# Editing a minibinder against YiaG

A tyrosine sits in a short loop between two strands of YiaG, offering a broad aromatic ring for a partner to lean on. YiaG is a DNA-binding transcriptional regulator from Pseudomonadota with an XRE-type helix-turn-helix domain, and here it is the target of an 83-residue minibinder. Every structure and binding effect below is predicted by computer, not measured.

Target sequence: MLHYTSCGLQNIWLRNGYTTVKTAYGEATSIHDLDGLHKAIGLYLVNNKPRLTGAELRFLRKELDLSQSHLATMLGVSEPSIRGWENNRSKVSAPAEKILRAMYAAKVNGHRDINSLLERISQLNRDIHSVKIELEETKSGWKQAA

Starting binder: MSRRVLDPSASGRAARLANRFPIRISYRPVYEEDENIQIFQNRSERDQFVIILERGGRVSYVIVDNPRSVEEAIEVARRVLER

This is the structural model for those sequences.
């Protein structure tokens, strides 16, 4: 498996979907379909994590192409609040987190899933943690493995 | 061939992709070639590089371990993309 950390998350593992070549000049690994991989990661976070970490918040904000200032405006909070959440100095408020997940889901899947997403988030068990997020490339694109 | 300090406001697809996720937290920018190549060095593992390269409308993400130089990292990345 490949440990994919440059996205800023430390628990992302790829079962396949990469090519490794060893040469006299070094070893290179190419990741296939990076846009699809990031979409799969983002959808996993918004649909499956009971609570988002600061790094996961930052990941979703970056995928939305929003500055901390712009996100703060959209959520009705201060920019220092966003910074504090992303750096784990404080926990993301539950309402702000739900809005961010809905914003991401709307961008990726369209607005029709927003109510369903909010219901699923409310039902997630806070005590269930997955240390690793494993992903697999299939003929239909990147998917969560197991 | 030109070398320049990375411009955070750069507008190429590789630069825009690099800005979409927090690569700069774990990696420092070390090089770019035109708007199409962005090169980052791992802050903790100084012999690892990430190269984001746009070619023919496709963006590639290449991790290079143990190159002898940035120039060799680029060369190795191009070789893996030619396969």
């Amino acid at each position: 498996m490949l440990h994919y950390t440059s996205c800023g998350l430390q628990n992302i593992w790829l079962r396949n979907g990469y090519t490794t070549v060893k040469t006299a000049y070094g070893e290179a690994t190419s990741i296939h379909d990076l846009d699809g991989l990031h979409k799969a990661i983002g959808l996993y976070l918004v649909n499956n994590k009971p609570r988002l970490t600061g790094a996961e918040l930052r990941f979703l904000r970056k995928e939305l192409d929003l500055s901390q200032s712009h996100l703060a405006t959209m959520l009705g909070v201060s920019e220092p609040s966003i910074r504090g959440w992303e750096n784990n100095r404080s926990k993301v408020s539950a309402p702000a987190e739900k809005i961010l997940r809905a914003m991401y889901a709307a961008k990726v899947n369209g607005h029709r899933d927003i109510n369903s997403l909010l219901e699923r988030i409310s039902q997630l068990n806070r005590d269930i943690h997955s240390v690793k997020i494993e992903l697999e490339e299939t003929k239909s694109g990147w998917k969560q493995a197991a | 061939m030109s070398r320049r300090v990375l411009d955070p406001s750069a507008s190429g697809r590789a630069a825009r992709l690099a800005n979409r996720f927090p690569i700069r937290i774990s990696y420092r920018p070390v090089y770019e070639e035109d708007e199409n190549i962005q090169i980052f060095q791992n802050r903790s593992e100084r012999d690892q590089f990430v190269i984001i390269l746009e070619r023919g409308g496709r963006v590639s993400y290449v991790i290079v371990d143990n190159p002898r130089s940035v120039e060799e990292a680029i060369e190795v990345a191009r070789r893996v993309l030619e396969r």

That tyrosine is Y25, and the binder's second helix rests against it. The binder's fourth strand forms backbone hydrogen bonds with target E27, T29 and I31, while its first helix and the following loop reach target L34, H38, R58 and E63.

A script picks the edits, applying them to the current lead, against which each candidate is judged. Edited positions always belong to the binder.

## P67W

What happens when a loop proline becomes tryptophan?

Prediction: Computed binding goes down sharply. P67 only grazes target Y25, and with tryptophan the binder has no reliable placement. The loop may need proline's rigidity, or lack room for the large ring.

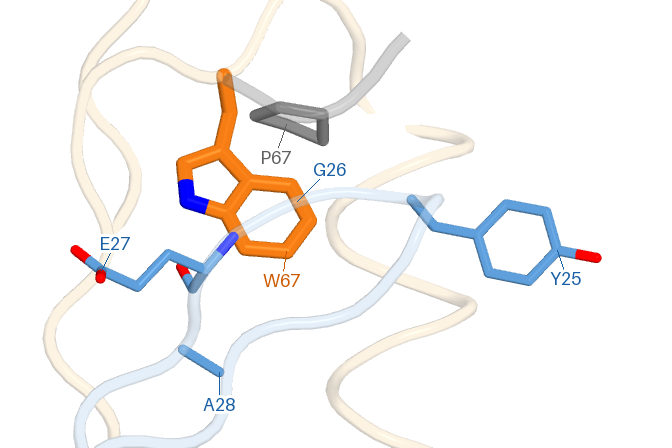
P67W, overlaid on the earlier design's pose near target Y25, G26, E27 and A28, with the old side chain gray, the new one orange and target residues blue. Dashes in these pictures mark polar contacts in a single prediction; the discussion ignores those that don't recur across predictions.

## Y61E/I63D

How do two acids fare in the fourth strand?

Prediction: This candidate comes out behind. Binder Y61 packs against target Y4, S6, I31 and L34 and hydrogen-bonds to S6, and both original residues pair with the target's backbone. With the acids, the complex becomes uncertain. Charge beside a largely nonpolar patch is a plausible cause, though the two edits cannot be separated.

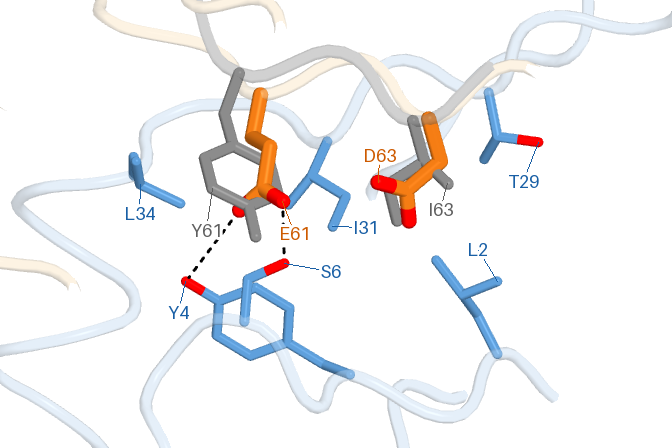
Y61E/I63D with target Y4, S6, T29, I31 and L34.

## E72D

Does shortening an acid in the second helix matter?

Prediction: Computed binding goes up, and E72D is carried forward. Glutamate and aspartate both rest against target Y25, so the contacts leave the gain unexplained.

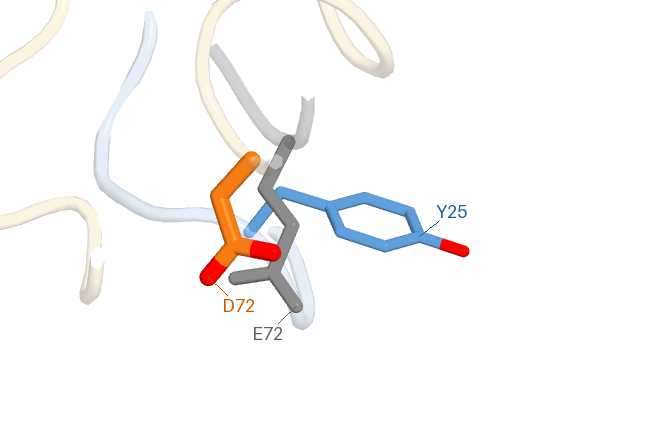
E72D beside target Y25.

## R68L

What about leucine for a loop arginine?

Prediction: The candidate falls behind the current lead. R68 brushes target A24 and Y25, while leucine brushes only Y25. A nonpolar side chain apparently finds little to bury here.

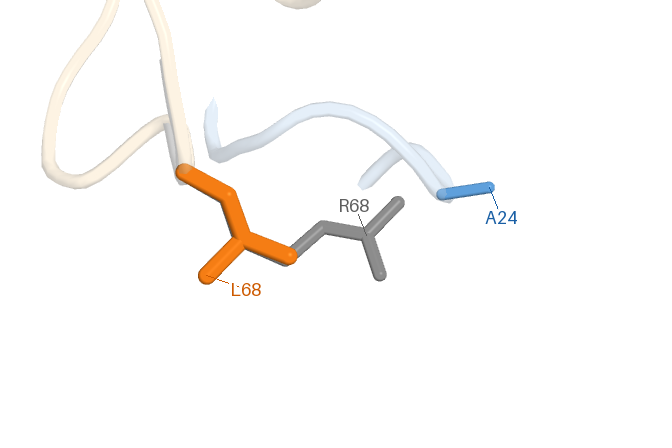
R68L near target A24.

## L17R/Y61L

What follows from arginine in the first helix plus leucine in the fourth strand?

Prediction: The pair comes out ahead and joins the current lead. In the preceding lead, L17 only skims target D35. R17 forms salt bridges with target D35 and E63, hydrogen-bonds to H38 and packs against L34, a good chemical match for this acidic spot.

L61 gives up tyrosine's contacts with target S6 but keeps Y4, I31 and L34. Binder V59 gains a backbone hydrogen bond to target L34, while binder R20 loses its salt bridge to E63. The arginine network is an appealing explanation, but neither edit is tested alone.

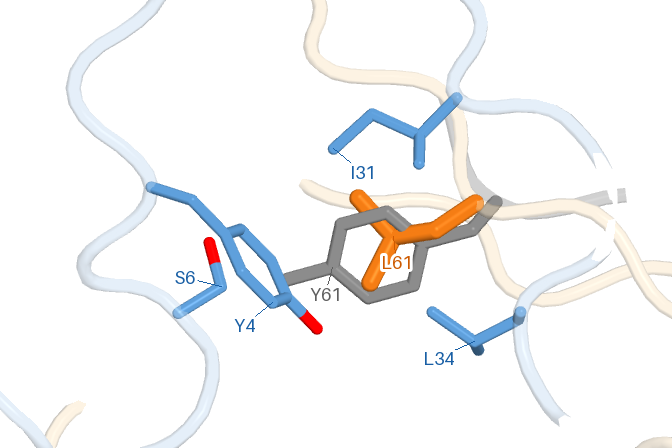
Y61L with target Y4, S6, I31 and L34.

## I23P/R24F

How does the loop after the first helix take proline and phenylalanine?

Prediction: Computed binding drops. Position 23 trades a faint touch on target S6 for packing on G8, and F24 grazes target K62 where arginine has no lasting contact. Meanwhile binder R17 loses its links to target L34, D35 and H38, which may outweigh those additions.

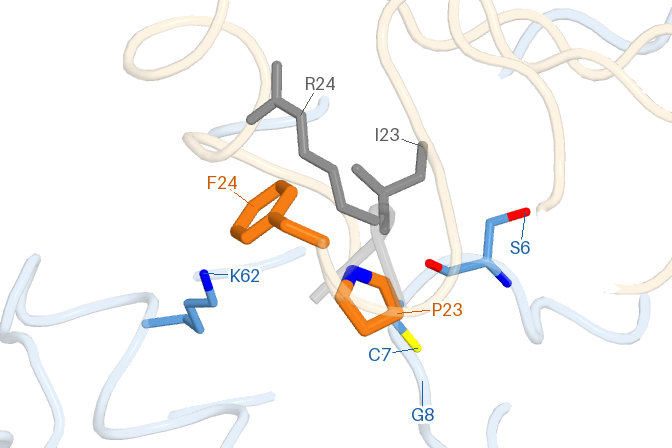
I23P/R24F near target S6, C7, G8 and K62.

## P67I

Can isoleucine stand in for the loop proline?

Prediction: It comes out behind. Isoleucine packs against target Y25, which proline merely brushes, but binder D65 ends up near the similarly charged target E27. With both replacements losing, proline's hold on the loop's shape may matter more than added contact.

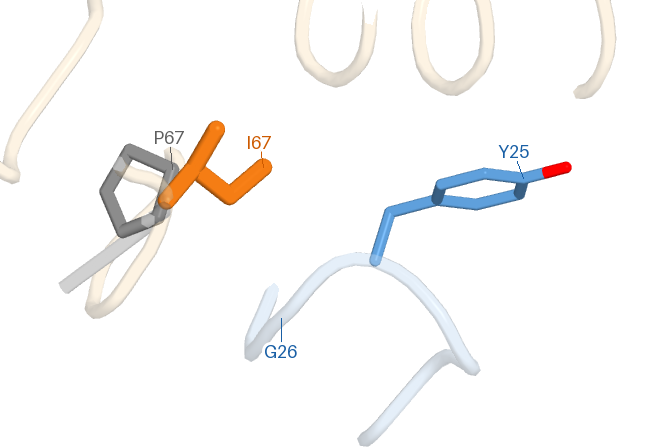
P67I beside target Y25 and G26.

## F21L

Does this loop position need an aromatic ring?

Prediction: Computed binding holds about level, and the current lead keeps F21. Leucine retains target H38 but loses C7. Binder Y27 also lets go of target S6, and binder L61 of target I31, at no clear cost.

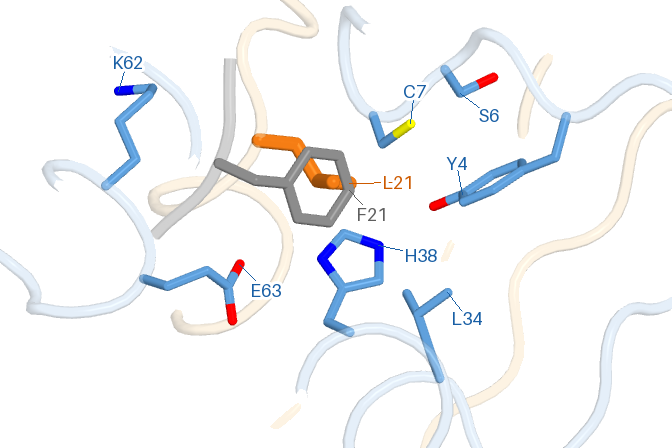
F21L among target residues including C7, L34 and H38.

## R79K

What if one positive side chain replaces another in the second helix?

Prediction: Lysine finishes behind arginine. R79 lies against target Y25, whereas K79 hardly reaches it, perhaps for want of arginine's flat end group. Binder R17 also loses contacts with target L34, D35 and H38.

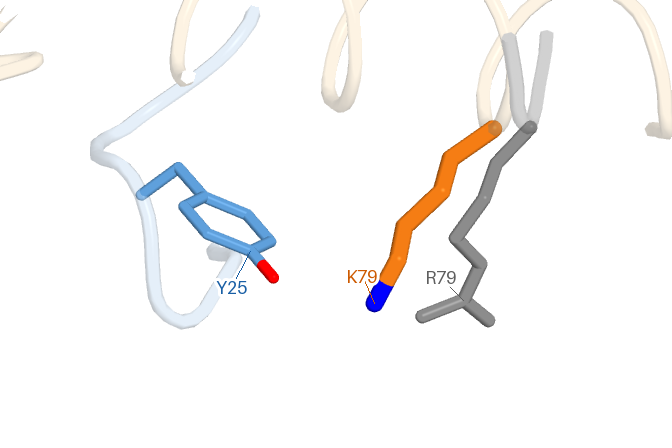
R79K beside target Y25.

## L61V

Is valine enough in the fourth strand?

Prediction: Computed binding goes down steeply. Leucine touches target Y4, I31 and L34, but valine keeps only L34 and loses the backbone hydrogen bond to I31. It seems too short to span the patch. Binder R17 loses target L34 and H38 too, and new contacts from binder residues 20 to 22 do not compensate.

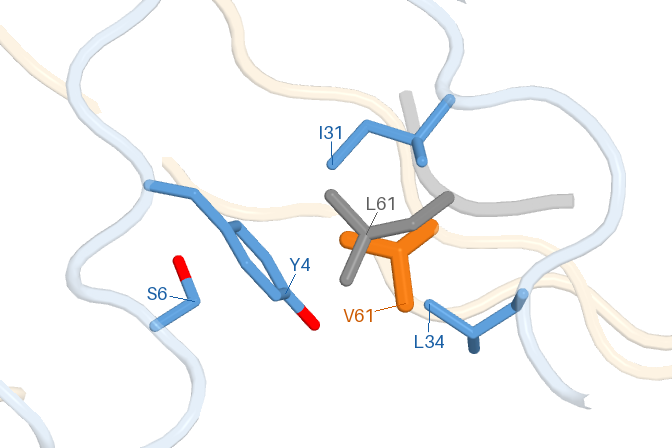
L61V with target Y4, S6, I31 and L34.

## R20W/S60L

What do a loop tryptophan and a strand leucine do together?

Prediction: The candidate comes out roughly even, and neither edit is kept. W20 packs on target D65 as arginine does, without placing positive charge near target K107. L60 loses serine's light touch on target S30 and I31, and binder V59 and R17 slip off target L34. Gains and losses may cancel.

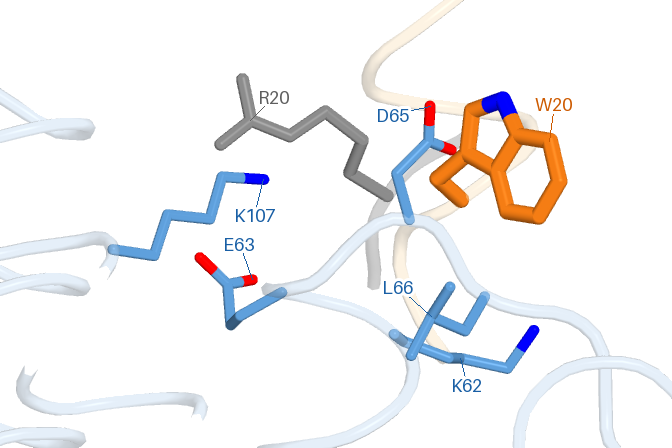
R20W near target K62, E63, D65 and K107.

## L61I

Does leucine's isomer serve equally well?

Prediction: Isoleucine comes out behind. It keeps target I31 and L34, including the backbone bond to I31, but misses Y4, and binder R17's network weakens. Valine also misses Y4, while tyrosine and leucine reach it, suggesting that branching next to the backbone suits this patch poorly.

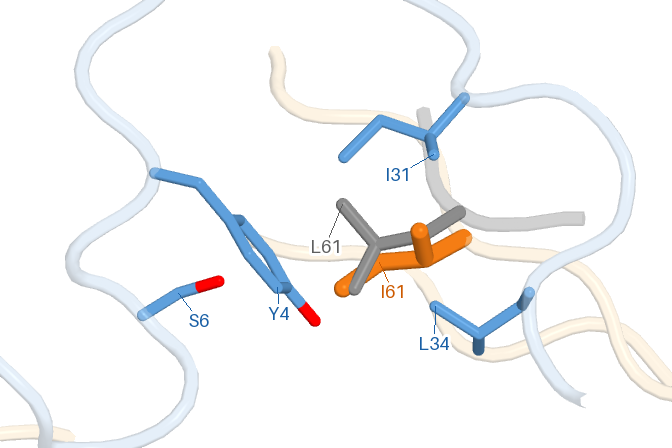
L61I with target Y4, S6, I31 and L34.

## R79E

What does reversing a charge in the second helix do?

Prediction: Computed binding rises, and R79E enters the current lead. The side chain shifts from target Y25 to T23. Binder P22 gains target F59 and binder R83 gains target V21, though binder L61 stops packing on target I31. Nearby target K22 might favor an acid over arginine or lysine, but no salt bridge appears.

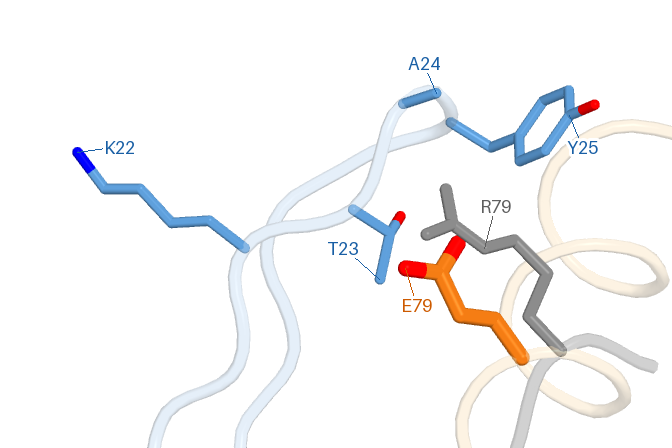
R79E near target K22, T23, A24 and Y25.

## D72Y

How does tyrosine compare with the helix aspartate?

Prediction: Computed binding goes down. Both residues pack on target Y25. Binder V80 gains target V21, but binder N19 and R20 lose hydrogen bonds involving target K62 and E63, and R17 leaves L34. Since aspartate beats both glutamate and tyrosine, a short side chain may seat the binder better.

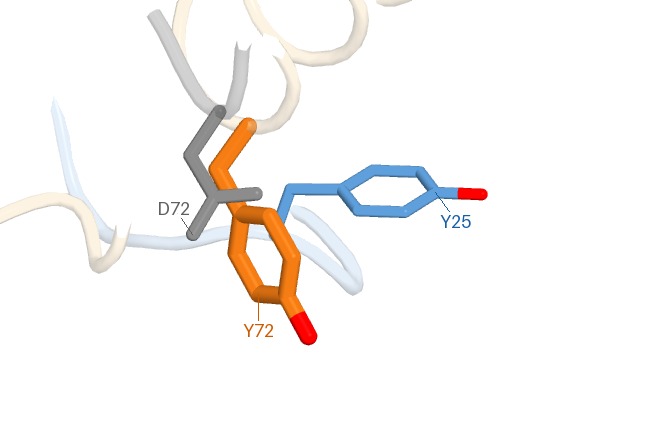
D72Y beside target Y25.

## R24F

What does this phenylalanine do without the accompanying proline?

Prediction: The candidate lands far behind. Neither side chain holds a steady target contact, yet binder R17 again loses target L34, D35 and H38, while binder F21, I23 and L61 gain packing. The effect is probably indirect, perhaps through the loop's shape.

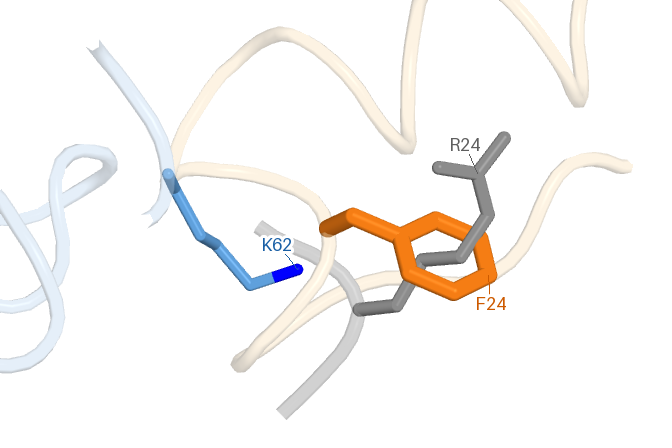
R24F near target K62.

## V59L

Does a longer nonpolar side chain suit this strand position?

Prediction: Leucine comes out behind valine. It adds a backbone hydrogen bond to target D33 and keeps the one to L34, but no longer packs on L34. Binder R17 loses target L34, D35 and H38 as well, so the extra bulk may disturb this corner.

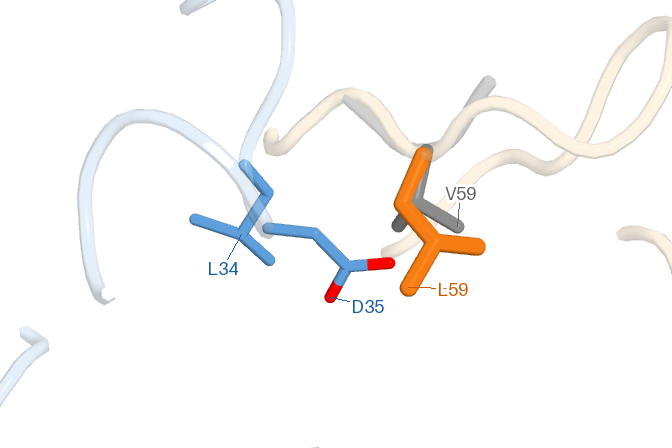
V59L beside target L34 and D35.

## The resulting design

The best design carries L17R/Y61L/E72D/R79E. It comes out far ahead of the start in the prediction, with a confidently modelled interface.

Final binder: MSRRVLDPSASGRAARRANRFPIRISYRPVYEEDENIQIFQNRSERDQFVIILERGGRVSLVIVDNPRSVEDAIEVAREVLER

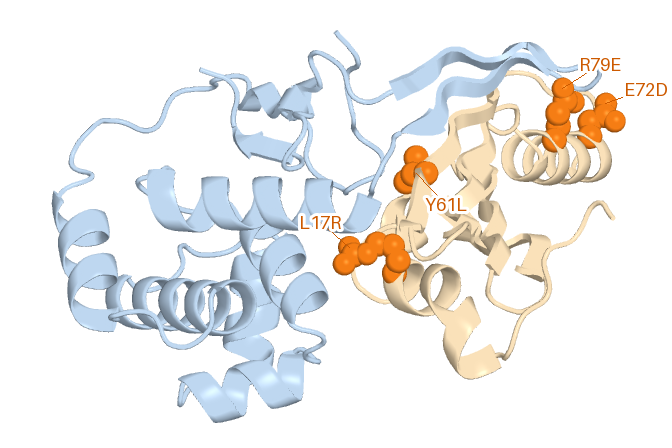
The final complex, with the target pale blue, the binder pale orange and side chains that differ from the start as orange spheres.

## What YiaG wants from a binder

The predictions favor a strand whose positions 59, 61 and 63 pair with the backbone of target L34, I31 and T29. Compact valine suits 59, while 61 appears to need a side chain that reaches target Y4, such as leucine. Valine or isoleucine at 61, and acids at 61 and 63 together, are disfavored.

Arginine at binder position 17 links target D35, E63 and H38. Its contribution is never isolated, but many losing candidates erode that network. In the following loop, P22 packs on target C7, R58, F59 and K62, and position 21 accepts phenylalanine or leucine.

Along the second helix, the models prefer short aspartate at 72 against target Y25, and glutamate at 79 against target T23. They also favor keeping binder R24, P67 and R68: although these make little contact, every hydrophobic replacement tried there lowers computed binding.